Researcher: The nanobody covers a largely helical surface of a DUF722 domain-containing protein from Vagococcus, with charged and hydrophobic side chains close together.

The target, possibly a single domain, is: MSEQIKISNKARQHVREMLSDYPQMKKEMAELRHSLLTITEDGSNQFSVFEADTVIKIVSHEQIHFRSLALKVIDEVIGKATSETQAIIEFRYFNKESLSWVAISLKEEVRYSEDNCRKLEKKVVDEIAKRLGW

The starting nanobody is: QVQLVESGGGLVQPGGSLRLSCAASGSVSDIEYTGWYRQAPGEQRESVASMTSRGTIVYADSVKGRFTISRDNAKNTVALQMNSLKPEDTAVYYCHAFVIRGWSEGDYWGQGTQVTVSS

Co-folded model of the target and the binder:
């Protein structure tokens, strides 16, 4: 039996779609956090910043809870990556207009071949999929 | 990478008014929302008023109708107009910003400005 867990192409596609959505998901969670700043369970308006985050988790629908988990996994995986890999992901997914692999390979922050950029991106995608149980 | 500087605090009699101002500098385009918190001695810091970059505003119930938050995008400032002040409004008022940059996010705070409402 192989020790390696093989990530399916379908799982990779889902992770890449999440990465493309990541900036918008962060903004939507920030807007939700903002809307809850003055709401309490007993009707008082004395929430701290920490308590607002807790209330978001309690009152979230299942989809919002999953998005919060997905954002946390993405943040952790990218946060542990090298600066070059972080730049690759940022140029590919977090810009309003995704850069081509040729353009990414030429950036001063990166300066890897297109093939190496794809390999580094795939490692990030596979790790995210693994942590999400895909 | 966002710096916030408050001004405008002071001593005022009940029923009086104050205007707080907060100047933001640095990566101000990354601010998702900004606003004002306050903390009285022995109390937890609480949100007073907050505004998103798109103009959505939330107020604490205790200040609605008396306080008005506003923003000047040209000067990167947010202000809190405080009218009909009460002794229970006495607190240190902090400017706050919630910032998102790439995969990171964080809260930024000013140094605080004292507001005292007393006869």
């Amino acid at each position: 039996m192989s020790e390696q867990i093989k990530i399916s192409n379908k799982a990779r596609q889902h992770v890449r779609e999440m990465l493309s959505d990541y900036p918008q998901m962060k903004k939507e969670m920030a807007e939700l956090r903002h809307s809850l700043l003055t709401i309490t369970e007993d009707g008082s308006n004395q929430f701290s910043v920490f308590e607002a985050d807790t209330v978001i988790k309690i009152v979230s629908h299942e989809q919002i809870h999953f998005r919060s988990l997905a954002l946390k996994v993405i943040d952790e995986v990218i946060g542990k990556a090298t600066s070059e890999t972080q730049a690759i992901i940022e140029f590919r997914y977090f810009n309003k207009e995704s850069l081509s692999w040729v353009a990414i390979s030429l950036k001063e922050e990166v300066r890897y071949s297109e093939d190496n950029c794809r390999k580094l991106e795939k490692k990030v995608v596979d790790e995210i999929a693994k942590r999400l149980g895909w | 990478q966002v710096q916030l500087v408050e001004s405008g605090g002071g001593l005022v009699q009940p029923g009086g008014s104050l205007r707080l101002s907060c100047a933001a500098s640095g990566s101000v385009s990354d601010i998702e929302y900004t606003g004002w918190y306050r903390q009285a001695p022995g109390e937890q810091r609480e949100s007073v008023a907050s505004m998103t970059s798109r103009g959505t505003i939330v107020y604490a119930d205790s200040v609605k109708g008396r306080f008005t938050i506003s923003r000047d995008n040209a000067k990167n400032t947010v202000a809190l107009q405080m009218n009909s002040l009460k002794p229970e409004d006495t607190a240190v008022y902090y400017c706050h910003a919630f910032v998102i940059r790439g995969w990171s996010e964080g809260d930024y705070w000013g140094q605080g400005t004292q507001v005292t409402v007393s006869s």

Modeller: Every structure and outcome here is computed, with binding judged by a model's score for the interface rather than measured. Numbering is sequential along each chain, not an antibody scheme.

Researcher: Take S50N/D107F. Binder Ser50, in CDR2, hydrogen bonds with target His34, and Asp107, in CDR3, forms a salt bridge with target Arg33.

Modeller: Computed binding goes down sharply, and no reliable pose emerges. Phenylalanine cannot keep the salt bridge and asparagine may crowd the histidine, so either could be responsible.

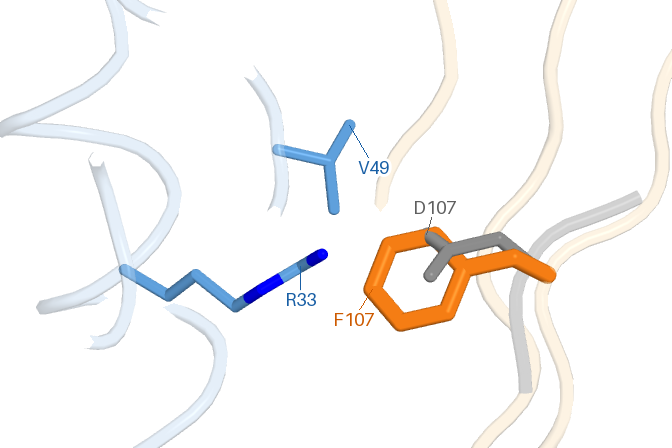
D107F overlaid on the earlier pose near target Arg33 and Val49, with the old side chain gray, the new one orange and target residues blue. Throughout, dashed lines are the polar contacts of just the one model drawn; the text follows the consensus of the predictions, so the two can differ.

Researcher: What about S50N/Y59S on the starting design? Ser50 holds target His34, while binder Tyr59 only grazes target Thr38.

Modeller: This candidate is far inferior by the score, again with no dependable placement. Suspicion falls on the shared S50N, though it never appears alone.

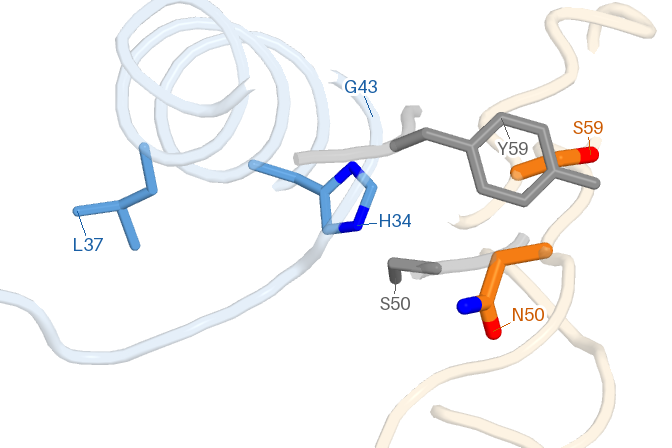
S50N/Y59S with target His34, Leu37 and Gly43.

Researcher: And E32Q/T52S? Glu32 in CDR1 pairs with target Lys27 and rests on Ala30, and Thr52 in CDR2 lies against target His34.

Modeller: Predicted affinity increases, making this the running best. The pose shifts: Gln32 keeps target Ala30 without the salt bridge, and Ser52 adds a hydrogen bond to target Glu31. Binder Thr56 now meets target His34, and Trp103 reaches target Ile89. The resettled fit may outweigh the lost charge pair, but neither substitution can take sole credit.

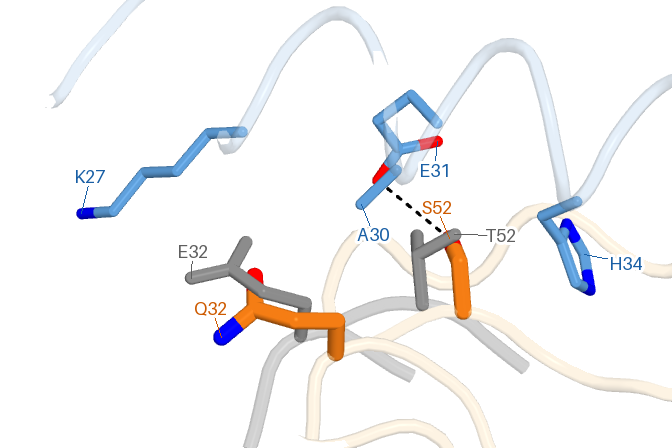
E32Q/T52S with target Lys27, Ala30, Glu31 and His34.

Researcher: How does V58Y/Y59F fare? Val58 in CDR2 sits against target His34 and Leu37, and Tyr59 brushes target Thr38.

Modeller: It underperforms in silico. Tyr58 touches target His34 and Ser35, and Phe59 makes no lasting contact. Binder Ser50 loses its backbone hydrogen bond to the histidine and Ser52 loses its contacts, suggesting that the larger ring displaces CDR2.

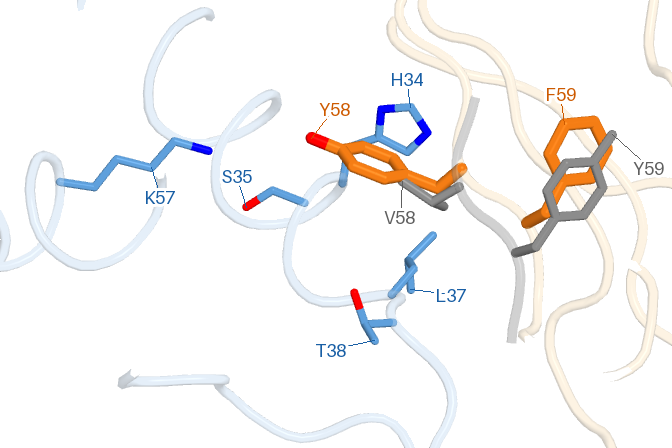
V58Y/Y59F with target His34, Ser35, Leu37 and Thr38.

Researcher: Consider Y33D/E105Q. Tyr33 in CDR1 covers target Arg33, His34 and Leu37 and hydrogen bonds to the arginine. Glu105 in CDR3 pairs with target Lys26.

Modeller: The modelled interaction gets much weaker, and the binding mode is uncertain. Removing both an aromatic surface and a charge pair probably costs too much, even though aspartate might attract the arginine.

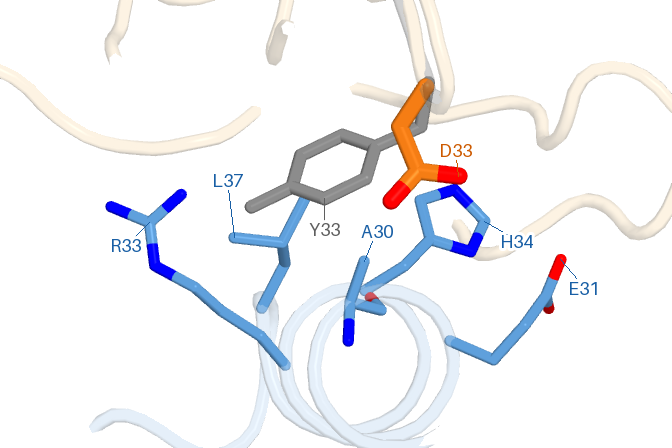
Y33D overlaid on the earlier pose near target Arg33, His34 and Leu37.

Researcher: What happens with S52T/R54S? Binder Ser52 touches target Glu31 and His34, and Arg54, also in CDR2, forms a salt bridge with that glutamate.

Modeller: Computed binding is about level, so the running best stays. Thr52 keeps only the histidine, and Ser54 has no stable partner. The bonds to target Glu31 look dispensable, although binder Trp103 gains a contact with target Gly79 that might compensate.

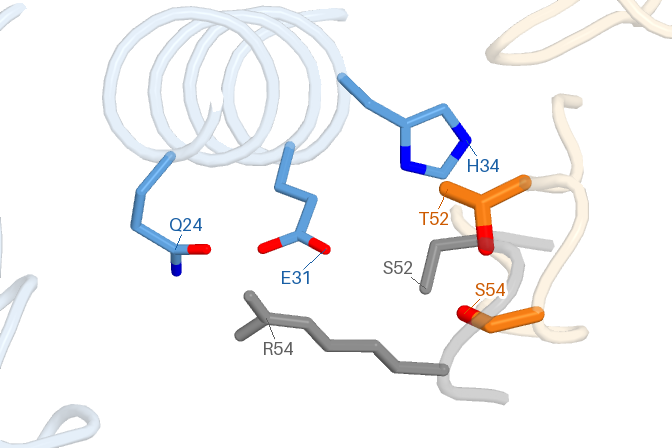
S52T/R54S with target Gln24, Glu31 and His34.

Researcher: Then E105I/D107G? These CDR3 acids pair with target Lys26 and Arg33, respectively.

Modeller: Predicted affinity decreases steeply, and the model cannot place the nanobody with confidence. Neither replacement offers a negative charge to those basic residues, and glycine may also loosen the loop.

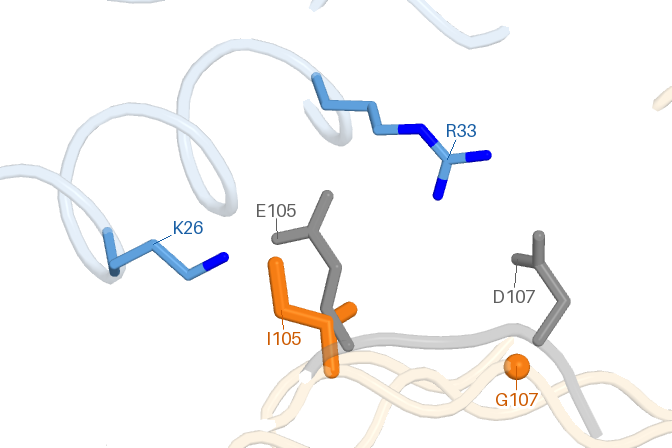
E105I/D107G overlaid on the earlier pose near target Lys26 and Arg33.

Researcher: What of R54K/F98E? Binder Arg54 pairs with target Glu31, and Phe98 in CDR3 lies over target Ala30 and Arg33.

Modeller: It underperforms badly in silico, with no trustworthy pose. Lysine preserves the charge at a position that tolerates serine, so F98E is the likelier cause: it puts a carboxylate where a ring shields nonpolar surface.

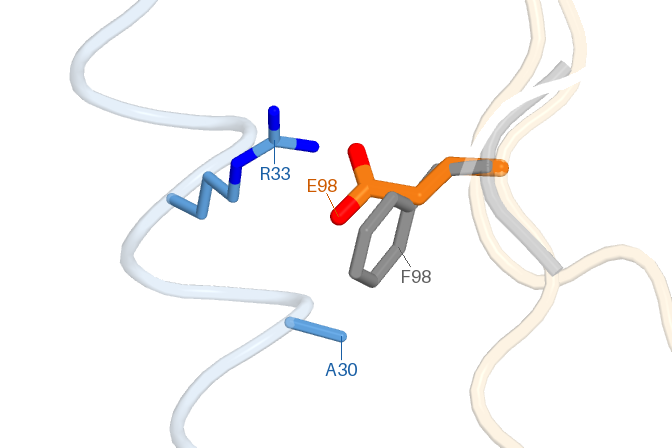
F98E overlaid on the earlier pose near target Ala30 and Arg33.

Researcher: And Y33W/V58P? Binder Tyr33 spans target Arg33, His34 and Leu37, and Val58 shares the latter two.

Modeller: The result is far inferior by the score. Trp33 sits on target Ala30 and His34, Pro58 on His34 and Thr38, so both leave Leu37. Binder Ser50 also loses its backbone hydrogen bond. The larger ring may fit poorly, or proline may distort the strand.

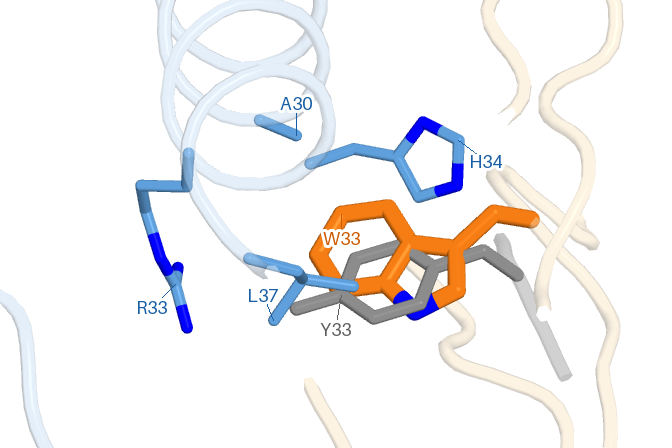
Y33W with target Ala30, Arg33, His34 and Leu37.

Researcher: How about Y33N/S52Y? Binder Tyr33 and Ser52 both touch target His34, and the serine hydrogen bonds to target Glu31.

Modeller: Computed binding goes down a long way, leaving no credible pose. Asparagine probably covers too little of the helix, while tyrosine may overfill a space that suits serine or threonine.

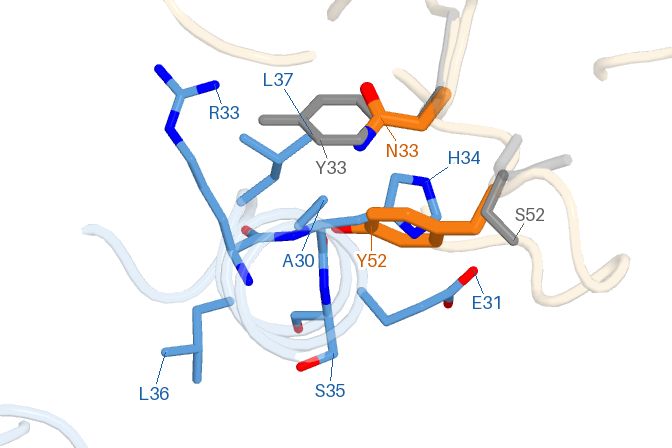
Y33N/S52Y overlaid on the earlier pose near target Glu31, Arg33, His34 and Leu37.

Researcher: Take Y33F/W103I. Binder Tyr33 hydrogen bonds to target Arg33. Trp103 in CDR3 nestles among target Tyr22, Ile74, Ile78, Ile89, Glu90 and Phe94, hydrogen bonding to the glutamate.

Modeller: The modelled interaction gets stronger, and this becomes the running best. Phe33 keeps the packing on target Arg33, His34 and Leu37 without the hydrogen bond, and Ile103 retains target Tyr22, Ile78 and Phe94. Both remain hydrophobic, but the contacts do not explain the gain.

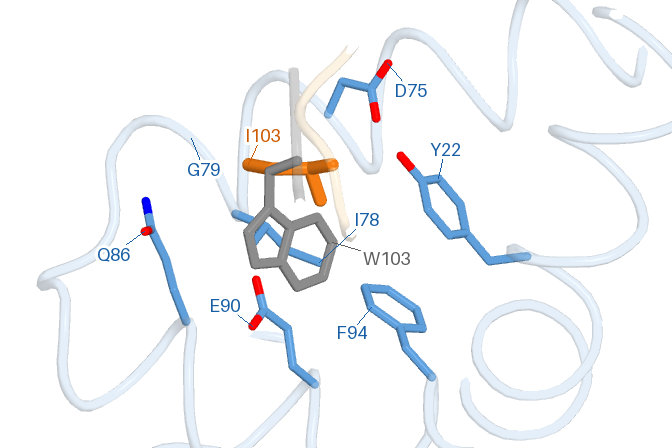
W103I with target Tyr22, Ile78, Glu90 and Phe94.

Researcher: What does R54S/T56S do? Binder Arg54 now leans on target Glu31, and Thr56 in CDR2 on target His34.

Modeller: Predicted affinity is essentially unchanged, and neither substitution is kept. Ser54 hydrogen bonds to the glutamate, Ser56 only skims the surface, and binder Ser52 gains a backbone hydrogen bond to the histidine. These small exchanges may cancel out.

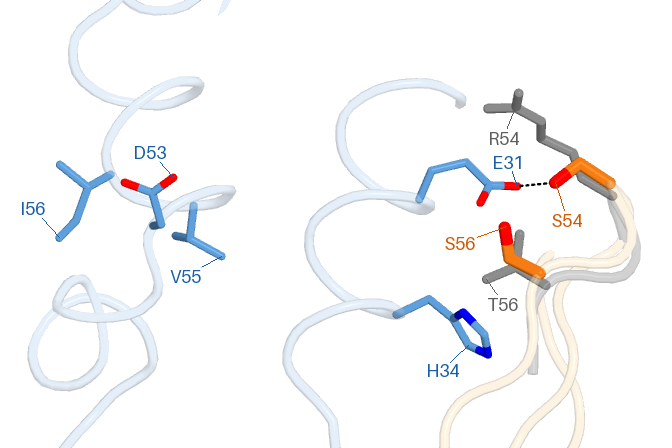
R54S/T56S with target Glu31 and His34.

Researcher: And G102P/I103W? In CDR3, Gly102 lightly brushes target Tyr22, Glu90 and Phe94, while Ile103 rests on Tyr22, Ile78 and Phe94.

Modeller: This candidate outperforms in silico and takes over as the running best. Pro102 lies against target Phe94. Trp103 fills the pocket more widely, with a backbone hydrogen bond to target Tyr22 and a hydrogen bond to Glu90. The pose shifts, costing some CDR2 contacts and bringing binder Glu105 near the like charge of target Asp75. Proline may stiffen the loop around the tryptophan, but their effects are not separated.

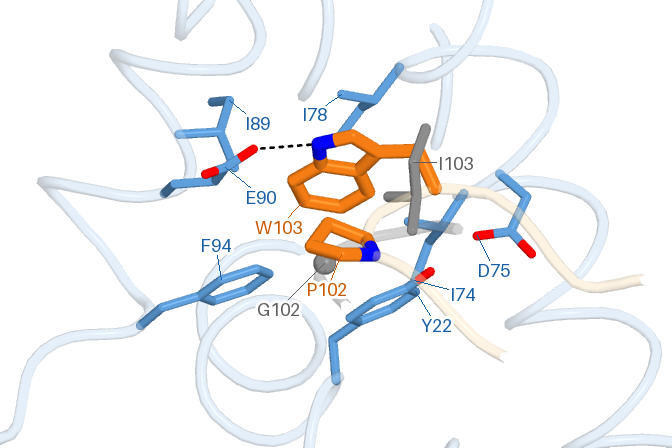
G102P/I103W with target Tyr22, Ile74, Ile78, Ile89, Glu90 and Phe94.

Researcher: Consider F33Y/S104Y. Binder Phe33 covers target Arg33, His34 and Leu37, and Ser104 in CDR3 grazes target Tyr22, Lys26 and Asp75.

Modeller: It is about equal by the score and is not adopted. Tyr33 regains its hydrogen bond to the arginine without evident benefit. Tyr104 engages no more than serine does, so that position seems peripheral.

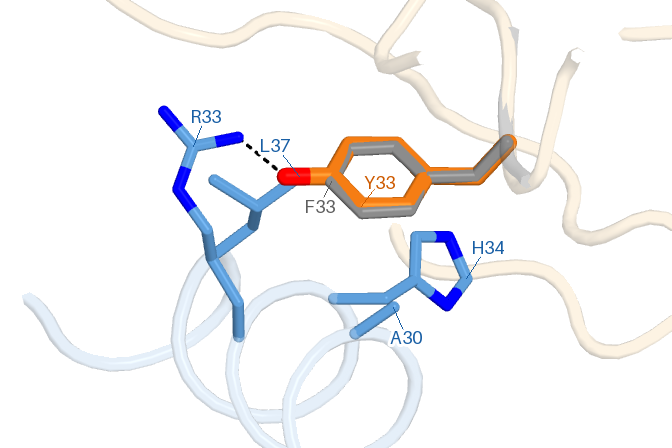
F33Y with target Ala30, Arg33, His34 and Leu37.

Researcher: What about R54Y/W103L? Binder Arg54 forms a salt bridge with target Glu31, and Trp103 occupies the pocket around target Tyr22 and Phe94.

Modeller: Predicted affinity decreases greatly. Tyr54 rests on target Glu31 and hydrogen bonds to Gln24, while Leu103 lacks contact with target Tyr22, Ile74 and Ile89. The pose moves, pulling binder Phe33 off target Arg33 and Leu37. Size alone is an unlikely explanation, since isoleucine is tolerated at 103, though it keeps target Tyr22. Tyr54 may equally drive the shift.

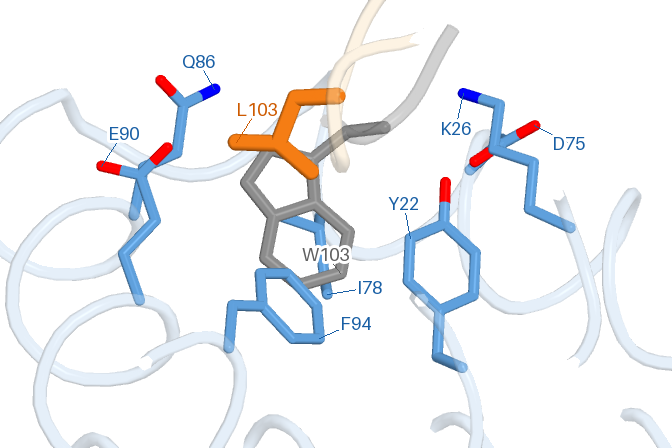
W103L with target Tyr22, Ile78, Gln86, Glu90 and Phe94.

Researcher: Then F33Y/T56S? Binder Phe33 lies across target Arg33, His34 and Leu37, and Thr56 touches that histidine.

Modeller: The modelled interaction holds steady, leaving the running best in place. Tyr33 adds its hydrogen bond to the arginine, and Ser56 nearly loses the histidine. Neither the added hydroxyl nor the missing methyl seems to matter much.

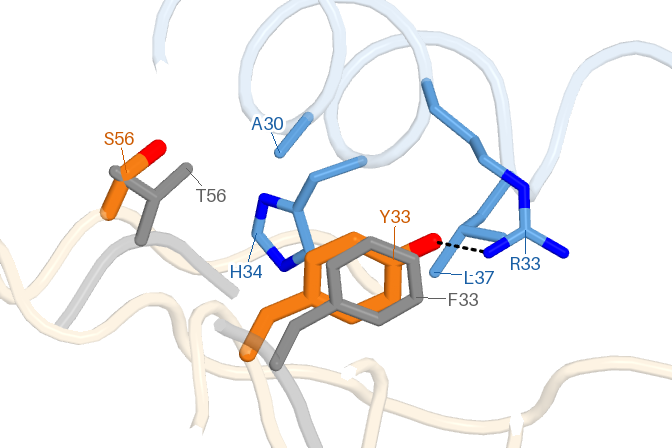
F33Y/T56S with target Arg33, His34 and Leu37.

Researcher: And F33Y/R54S? Binder Phe33 has those same partners, and Arg54 pairs with target Glu31.

Modeller: Computed binding hardly moves, so nothing is carried forward. Tyr33 hydrogen bonds to target Arg33, and Ser54 makes no persistent contact. The salt bridge again looks optional, perhaps because water competes for it.

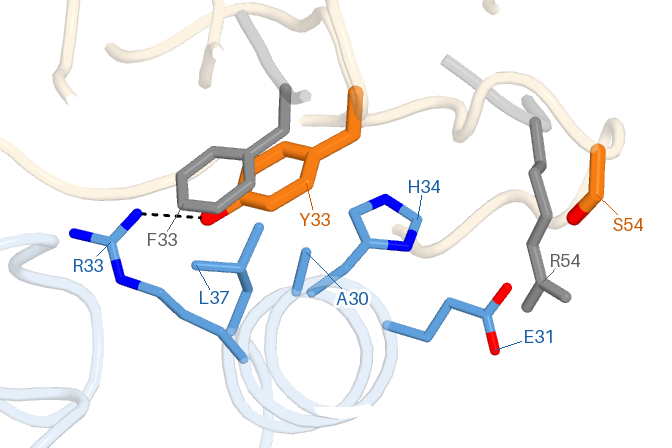
F33Y/R54S with target Glu31, Arg33, His34 and Leu37.

Researcher: How does T34M/T56S fare? Binder Thr34 in CDR1 has no regular contact with the target, while Thr56 touches target His34.

Modeller: It performs comparably in silico, and the running best stands. Met34 also stays out of the interface. Ser56 loosens its contact, possibly offset by new packing of binder Ser47 on target Leu37 and Ser50 on target His34.

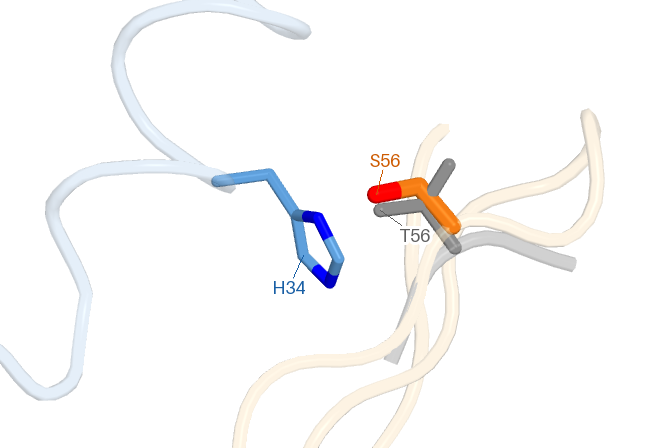
T56S with target His34.

Researcher: Which design comes out best overall?

Modeller: The one carrying E32Q/Y33F/T52S/G102P, with Trp103 restored. It is far superior to the start by the score, and its predicted interface is confident.

Its sequence is: QVQLVESGGGLVQPGGSLRLSCAASGSVSDIQFTGWYRQAPGEQRESVASMSSRGTIVYADSVKGRFTISRDNAKNTVALQMNSLKPEDTAVYYCHAFVIRPWSEGDYWGQGTQVTVSS

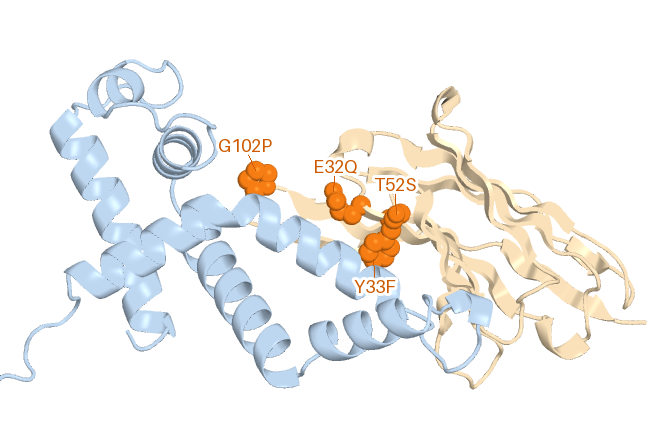
The final complex, with the target pale blue, the binder pale orange and side chains that differ from the start as orange spheres.

Researcher: So what does this target want from a binder?

Modeller: The predictions favor hydrophobic packing in two areas. Along the helix bearing target Ala30, Arg33, His34 and Leu37, they favor phenylalanine or tyrosine at binder position 33 and phenylalanine at 98. In the pocket around target Tyr22, Ile78 and Phe94, they favor tryptophan at 103 preceded by proline, with isoleucine workable beside glycine.

They also favor compact side chains at binder positions 50, 52 and 58 around target His34, and acids at 105 and 107 facing target Lys26 and Arg33. Binder positions 32 and 54 need no charge, and 34, 56 and 104 tolerate the replacements tried.

Because the substitutions come in pairs, individual blame is uncertain. Still, the predictions argue against crowding target His34, replacing the rings at binder positions 33 and 98 with small polar or acidic side chains, and removing the CDR3 acids.